Editing a nanobody against a ubiquinone-binding protein

The starting design was a 126-residue nanobody set against a ubiquinone-binding protein from Pseudomonadota. Its CDR3 loop ran along a strand near the target's N terminus and reached across to the C-terminal helix, with CDR1 and CDR2 touching nearby. All structures and binding effects described here were computed, not measured.

Target sequence: MPVIRRSALLALPVHRVFAVVSDVRRYPEFLPWCRDATVLEEDADQLVAELSLDARGIHQRFTTRNVMLPNERIELHLVSGPFRTFEGAWHFKRLGDDEGCRVELDLHFELAGARALIGRAFFRVLTEAADQMVDAFCRRAVELHGR

Starting nanobody: DVQLVESGGGLVQAGGSLRVSCAASGRTGYIAMMGWFRQAPGKEREFVAAILFIEKDTYYADSVKGRFTISRDSAKNTVYLQMNSLKPEDTAVYYCAASGIAFQEDDNAPKNFQYWGQGTQVTVSS

Residues are numbered sequentially along each chain, without an antibody numbering scheme. In CDR3, the binder's Ala102 and Gln104 made backbone hydrogen bonds with the target's Leu9 and Ser7, while its Glu105 met target Arg6 and Ser7. Binder Ile101 and Phe103 lay between that strand and the helix. In CDR2, Ile54 touched target Ala11 and Glu55 formed a salt bridge with target Arg102. In CDR1, Arg27 and Tyr30 met the target's C-terminal end. Each mutant was built on the best design so far, the incumbent, and compared with it. Edits always name binder residues.

The Ile54Ala mutant was predicted to bind far less strongly than the starting design. Ile54 had rested against the target's Ala11, and with alanine in its place the nanobody could not be positioned reliably on the target. A methyl group fills much less space than a branched hydrocarbon, so the edit may have removed a needed support, although there were no trustworthy new contacts to examine. The starting design remained the incumbent.

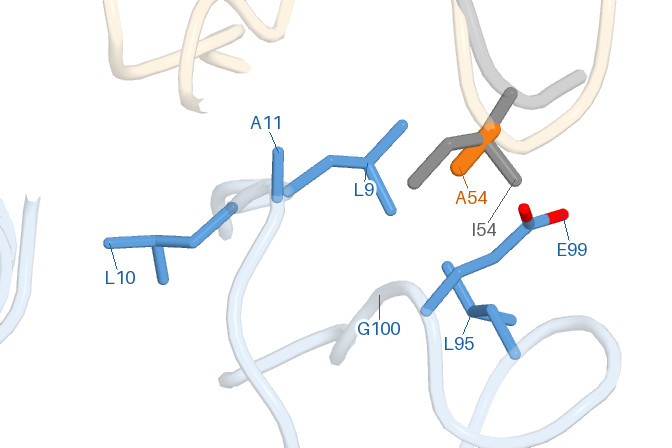
Ile54Ala near target Leu9, Ala11 and Leu95, with the old side chain in gray, the new one in orange and target residues in blue. Dashes in these pictures mark polar contacts in a single prediction; some don't hold up in repeat predictions, and the text doesn't count them.

Ala102Val was probably a gain in affinity, according to the prediction. Both residues made the same backbone hydrogen bond with the target's Leu9, so the contacts did not explain the difference. Valine favors an extended backbone and may have suited a segment paired with a target strand. This mutant became the incumbent.

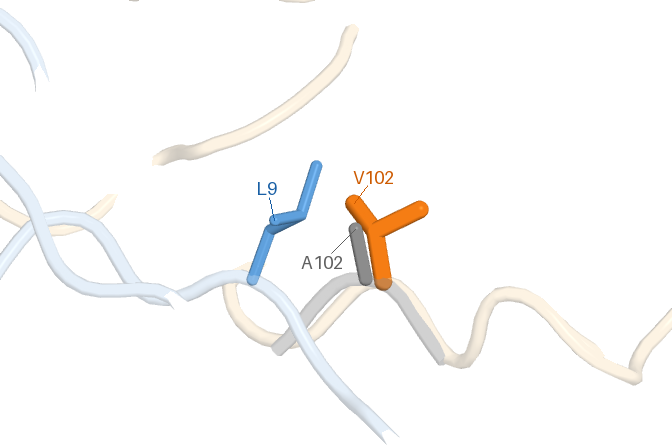
Ala102Val beside the target's Leu9.

The computed effect of Phe103Arg was unfavorable for binding. The phenylalanine ring had lain against the target's Ala8, Val134 and Asp135. Arginine formed a salt bridge with Asp135, but gave up the nonpolar neighbors and brought its positive charge close to target Arg6. Elsewhere, binder Val102 gained contact with target Leu9 and binder Glu55 lost contact with target Leu95. In this setting the salt bridge apparently did not repay its costs, and the edit was set aside.

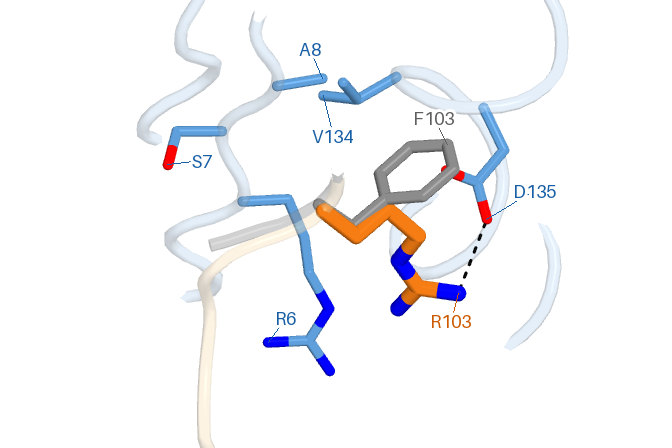
Phe103Arg among target Arg6, Ala8, Val134 and Asp135.

Gln104Glu counted as a predicted upgrade to binding. Glutamate kept glutamine's hydrogen bonds to the target's Ser7, added contact with Leu9 and formed a salt bridge with target Arg102. The two side chains are nearly the same shape, so the new negative charge was the likely benefit. The binder's Glu55 gave up its own bridge to that arginine, while its Thr28 and Gly29 gained backbone hydrogen bonds with target Arg147. The edit was carried forward.

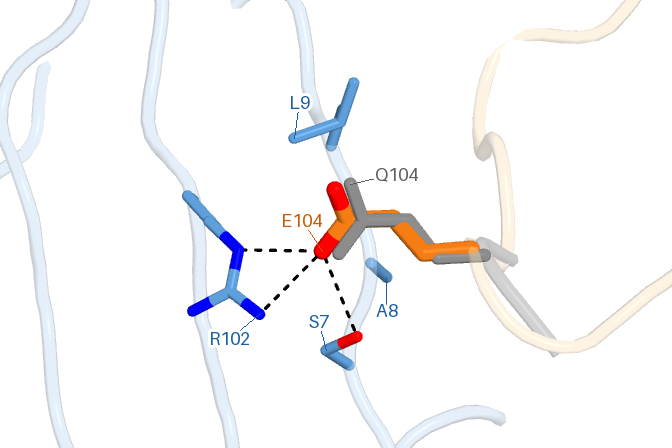
Gln104Glu with target Ser7, Leu9 and Arg102.

A mutant combining Tyr30Leu and Ile54Leu was expected to bind about as strongly as the incumbent. Leu30 touched the target's Val142 and Gly146, just as tyrosine had in the incumbent. Leu54 kept isoleucine's contacts with target Ala11, Leu95 and Gly100, and added Leu10 and Glu99. However, the backbone bonds to target Arg147 disappeared, as did binder Ile101's contact with Leu10. These changes may have been individually small or may have canceled out. Neither edit was kept.

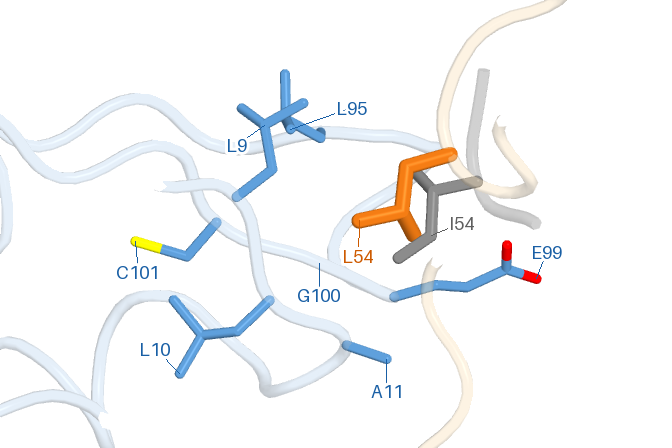
Ile54Leu among target Leu10, Ala11, Leu95, Glu99 and Gly100.

Phe103Asp came out as a large predicted loss in affinity. Aspartate made a salt bridge with the target's Arg6, but abandoned the ring's contacts with Ala8, Val134 and Asp135. A short carboxylate covers little nonpolar surface, and it would also be a poor neighbor for the acidic Asp135. Binder Thr28 lost its bond to target Arg147 as well. A new salt bridge had again failed to guarantee a gain, and the incumbent stood.

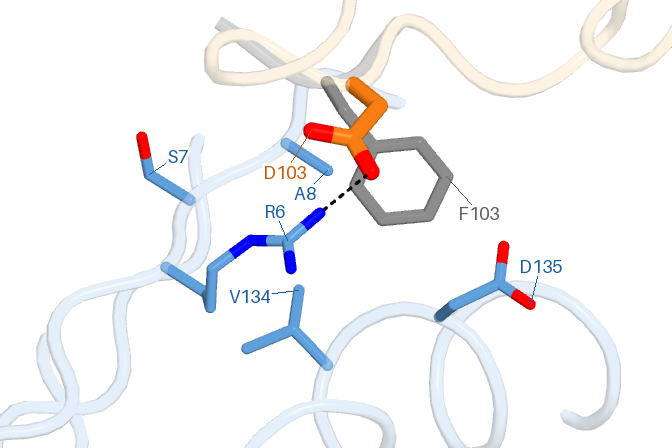
Phe103Asp with target Arg6, Ala8, Val134 and Asp135.

For Glu104Lys, the modelled effect on binding was unfavorable. Lysine retained the backbone bond to the target's Ser7, but lost the other hydrogen bond to that serine, the Leu9 contact and the salt bridge with Arg102. The binder's Glu55 resumed its bridge to the arginine, evidently without making up the difference. With glutamate ahead of both glutamine and lysine, this position appeared to prefer a negative charge. Glu104 stayed.

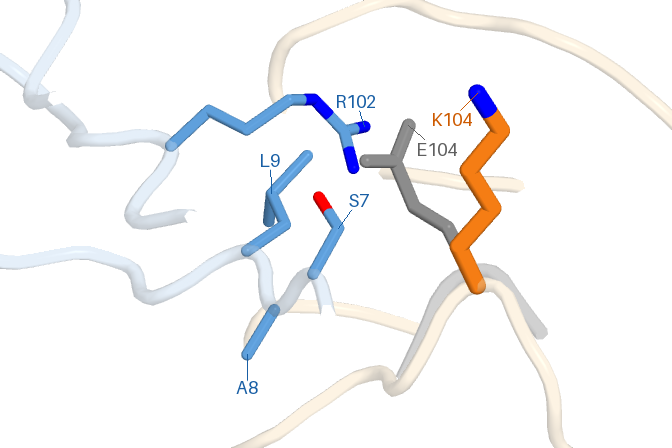
Glu104Lys with target Ser7, Leu9 and Arg102.

Together, Gly100Leu and Phe103Arg made a predicted upgrade to binding. The binder's Leu100, like the glycine before it, only grazed target Leu9, Leu10, Ala11 and Val142. Arg103 again traded the ring's nonpolar contacts for a salt bridge with target Asp135, this time without crowding Arg6. CDR1 also shifted: Tyr30 gained contacts with target Leu12 and His145, including a hydrogen bond to the latter's backbone, while the loop's bonds to Gly146 and Arg147 were lost.

Arginine at 103 had been unfavorable earlier, so its value may have depended on its surroundings, which now included Leu100 and Glu104. Leucine might instead have helped by restricting a loop that glycine left flexible. Neither edit could be credited alone, and both entered the incumbent.

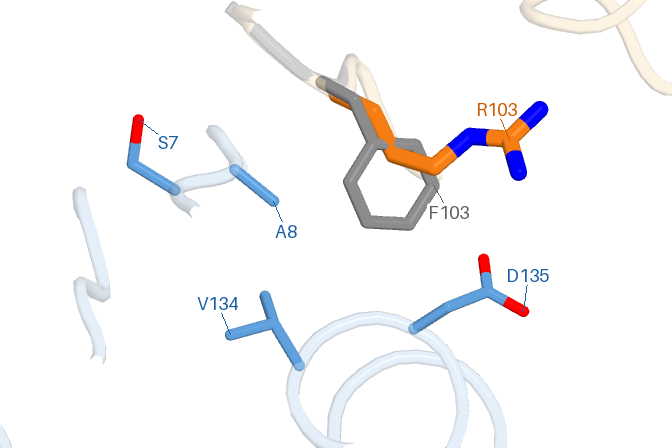
Phe103Arg with target Ala8, Val134 and Asp135.

The Glu105Ile mutant was computed to bind far less strongly than the incumbent. Glutamate had formed a salt bridge with the target's Arg6 and a hydrogen bond to the backbone of Ser7. Isoleucine still touched Arg6, but its hydrocarbon side chain could supply neither interaction. That loss probably contributed, and its branching close to the backbone may also have fitted poorly. The edit was dropped.

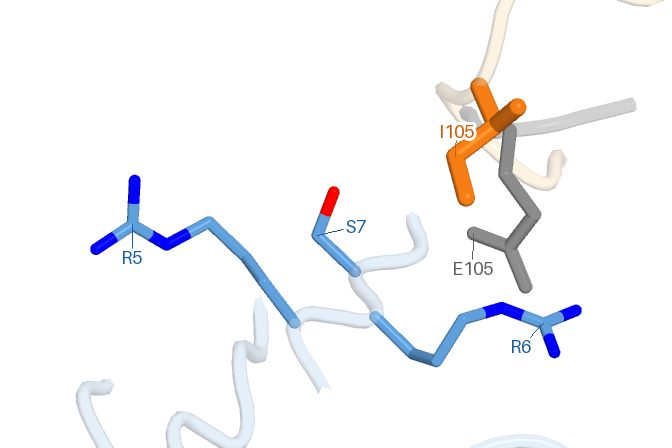
Glu105Ile beside target Arg5, Arg6 and Ser7.

Leu100Arg with Glu105Lys was a probable loss in predicted affinity. Arg100 settled against the target's Val142, which leucine had only brushed. Lys105 lost glutamate's salt bridge and hydrogen bond, and placed a positive charge next to target Arg6. Repulsion was a plausible cause, although the arginine's share could not be separated. The incumbent was unchanged.

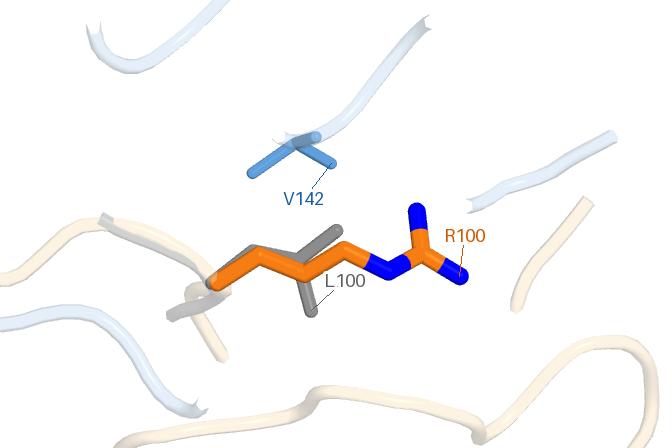
Leu100Arg beside the target's Val142.

The combination of Tyr30Ile and Glu105Tyr was roughly neutral for predicted binding. Ile30 kept contact with the target's Gly146 but lost Leu12 and His145. Tyr105 lay against target Arg6 without glutamate's polar bonds. Elsewhere, binder Val102 gained contact with target Leu9, and binder Ile101 lost Val142. An aromatic ring can interact favorably with arginine, which might explain why this mutant held up where Glu105Ile had not, though the edit at 30 could also have compensated. Neither was adopted.

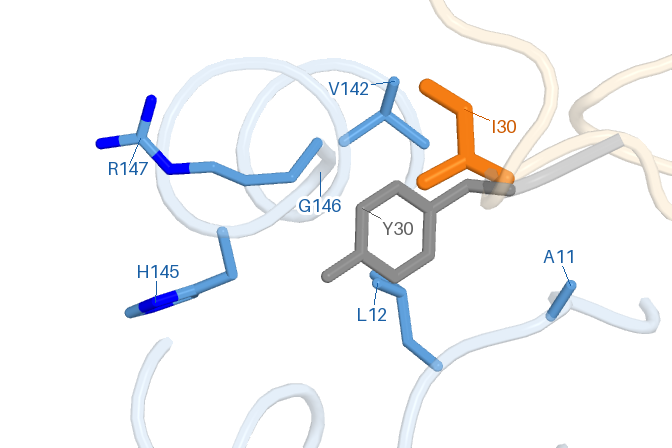
Tyr30Ile near target Leu12, His145 and Gly146.

Tyr30Leu paired with Leu52Phe amounted to an upgrade in modelled binding. Leu30 kept contact with the target's Leu12 and His145, while giving up Gly146 and the hydrogen bond. Phe52 retained leucine's contact with target Leu9 and also reached Leu95, as a larger ring could between nonpolar side chains. Binder Ile54 gained contact with target Glu99, and Val102 with Leu9. Fuller coverage of this hydrophobic patch was a reasonable explanation, but Phe52 was not tested alone. Both edits were carried forward.

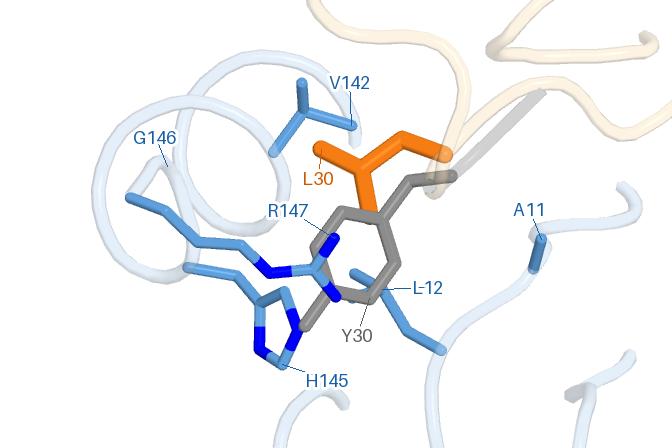
Tyr30Leu near target Leu12, Val142 and His145.

The mutant carrying Ile54Leu and Ile101Val was predicted to bind less strongly than the incumbent. Leu54 had the same target neighbors as isoleucine. Val101, one carbon smaller than the residue it replaced, kept only target Cys138 and lost Leu10, Arg139 and Val142. Binder Phe52 also lost contact with target Leu95. Since Ile54Leu had appeared in a neutral pair before, the shortening at 101 was the likelier cause, though unproven. Both isoleucines stayed.

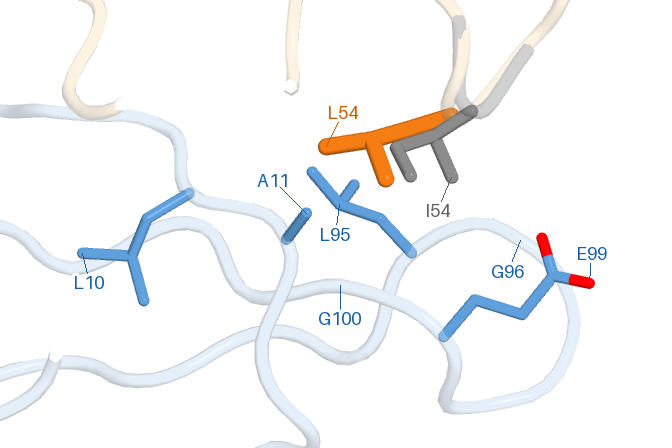
Ile54Leu among target Ala11, Leu95, Glu99 and Gly100.

Arg27Met with Gly29His probably made no real difference to computed affinity. Met27 rested on the target's Gly146, which arginine had only skimmed, and His29 made merely glancing contacts with Ala11 and the C-terminal residues. Meanwhile binder Leu30 lost target His145, and Phe52 lost Leu95. This edge of the interface seemed to offer little to either new side chain, and the pair was not kept.

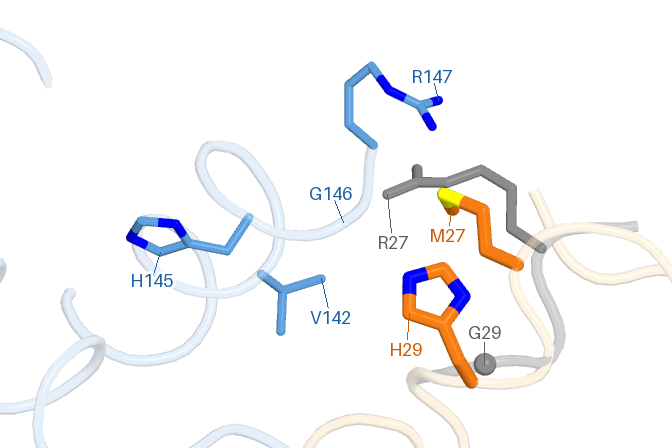
Arg27Met and Gly29His near target His145, Gly146 and Arg147.

The predicted effect of Leu30Asp was about neutral. Leucine had lain against the target's Leu12 and His145, whereas aspartate only brushed Ala11, Leu12 and Val142. That a small charged residue could replace a hydrophobic one suggested that these contacts contributed little. The incumbent kept Leu30.

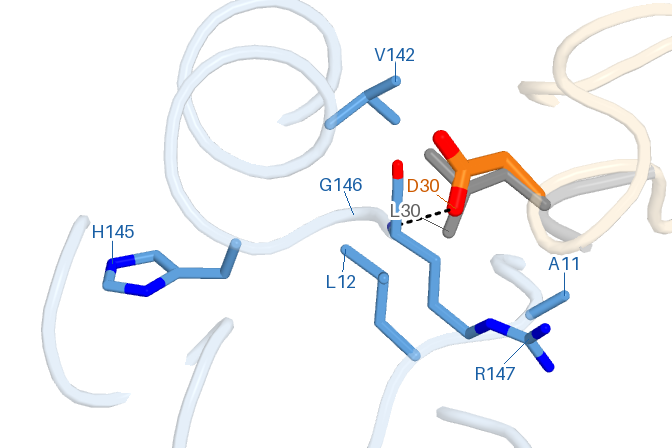
Leu30Asp near target Ala11, Leu12, Val142 and His145.

The best design overall carried Tyr30Leu, Leu52Phe, Gly100Leu, Ala102Val, Phe103Arg and Gln104Glu. It was predicted to bind far better than the starting design, with a confidently modelled interface.

Final nanobody: DVQLVESGGGLVQAGGSLRVSCAASGRTGLIAMMGWFRQAPGKEREFVAAIFFIEKDTYYADSVKGRFTISRDSAKNTVYLQMNSLKPEDTAVYYCAASLIVREEDDNAPKNFQYWGQGTQVTVSS

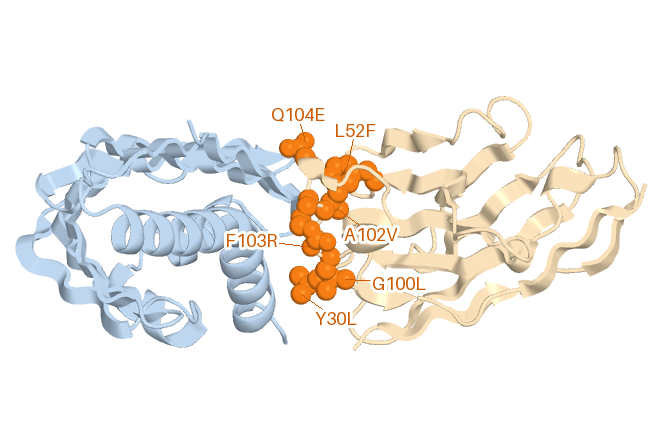
The final complex, with the target in pale blue, the binder in pale orange and the side chains that differ from the start as orange spheres.

For this target, the predictions favored a CDR3 paired through its backbone with target Ser7 and Leu9, with valine at binder position 102. They favored glutamate at 104, facing target Arg102, and at 105, facing target Arg6, although tyrosine at 105 was tolerated in one combination. Arginine at 103, opposite target Asp135, was favored only in a design that also carried Leu100 and Glu104. Substantial hydrophobic side chains suited the remaining core: Ile101 between target Leu10 and the helix, Ile54 against Ala11 and Leu95, and probably Phe52 against Leu9 and Leu95. Binder positions 27, 29 and 30 appeared permissive. The predictions argued against alanine at 54, aspartate at 103, lysine at 104 and isoleucine at 105, and, less certainly, against shortening 101 or placing lysine at 105.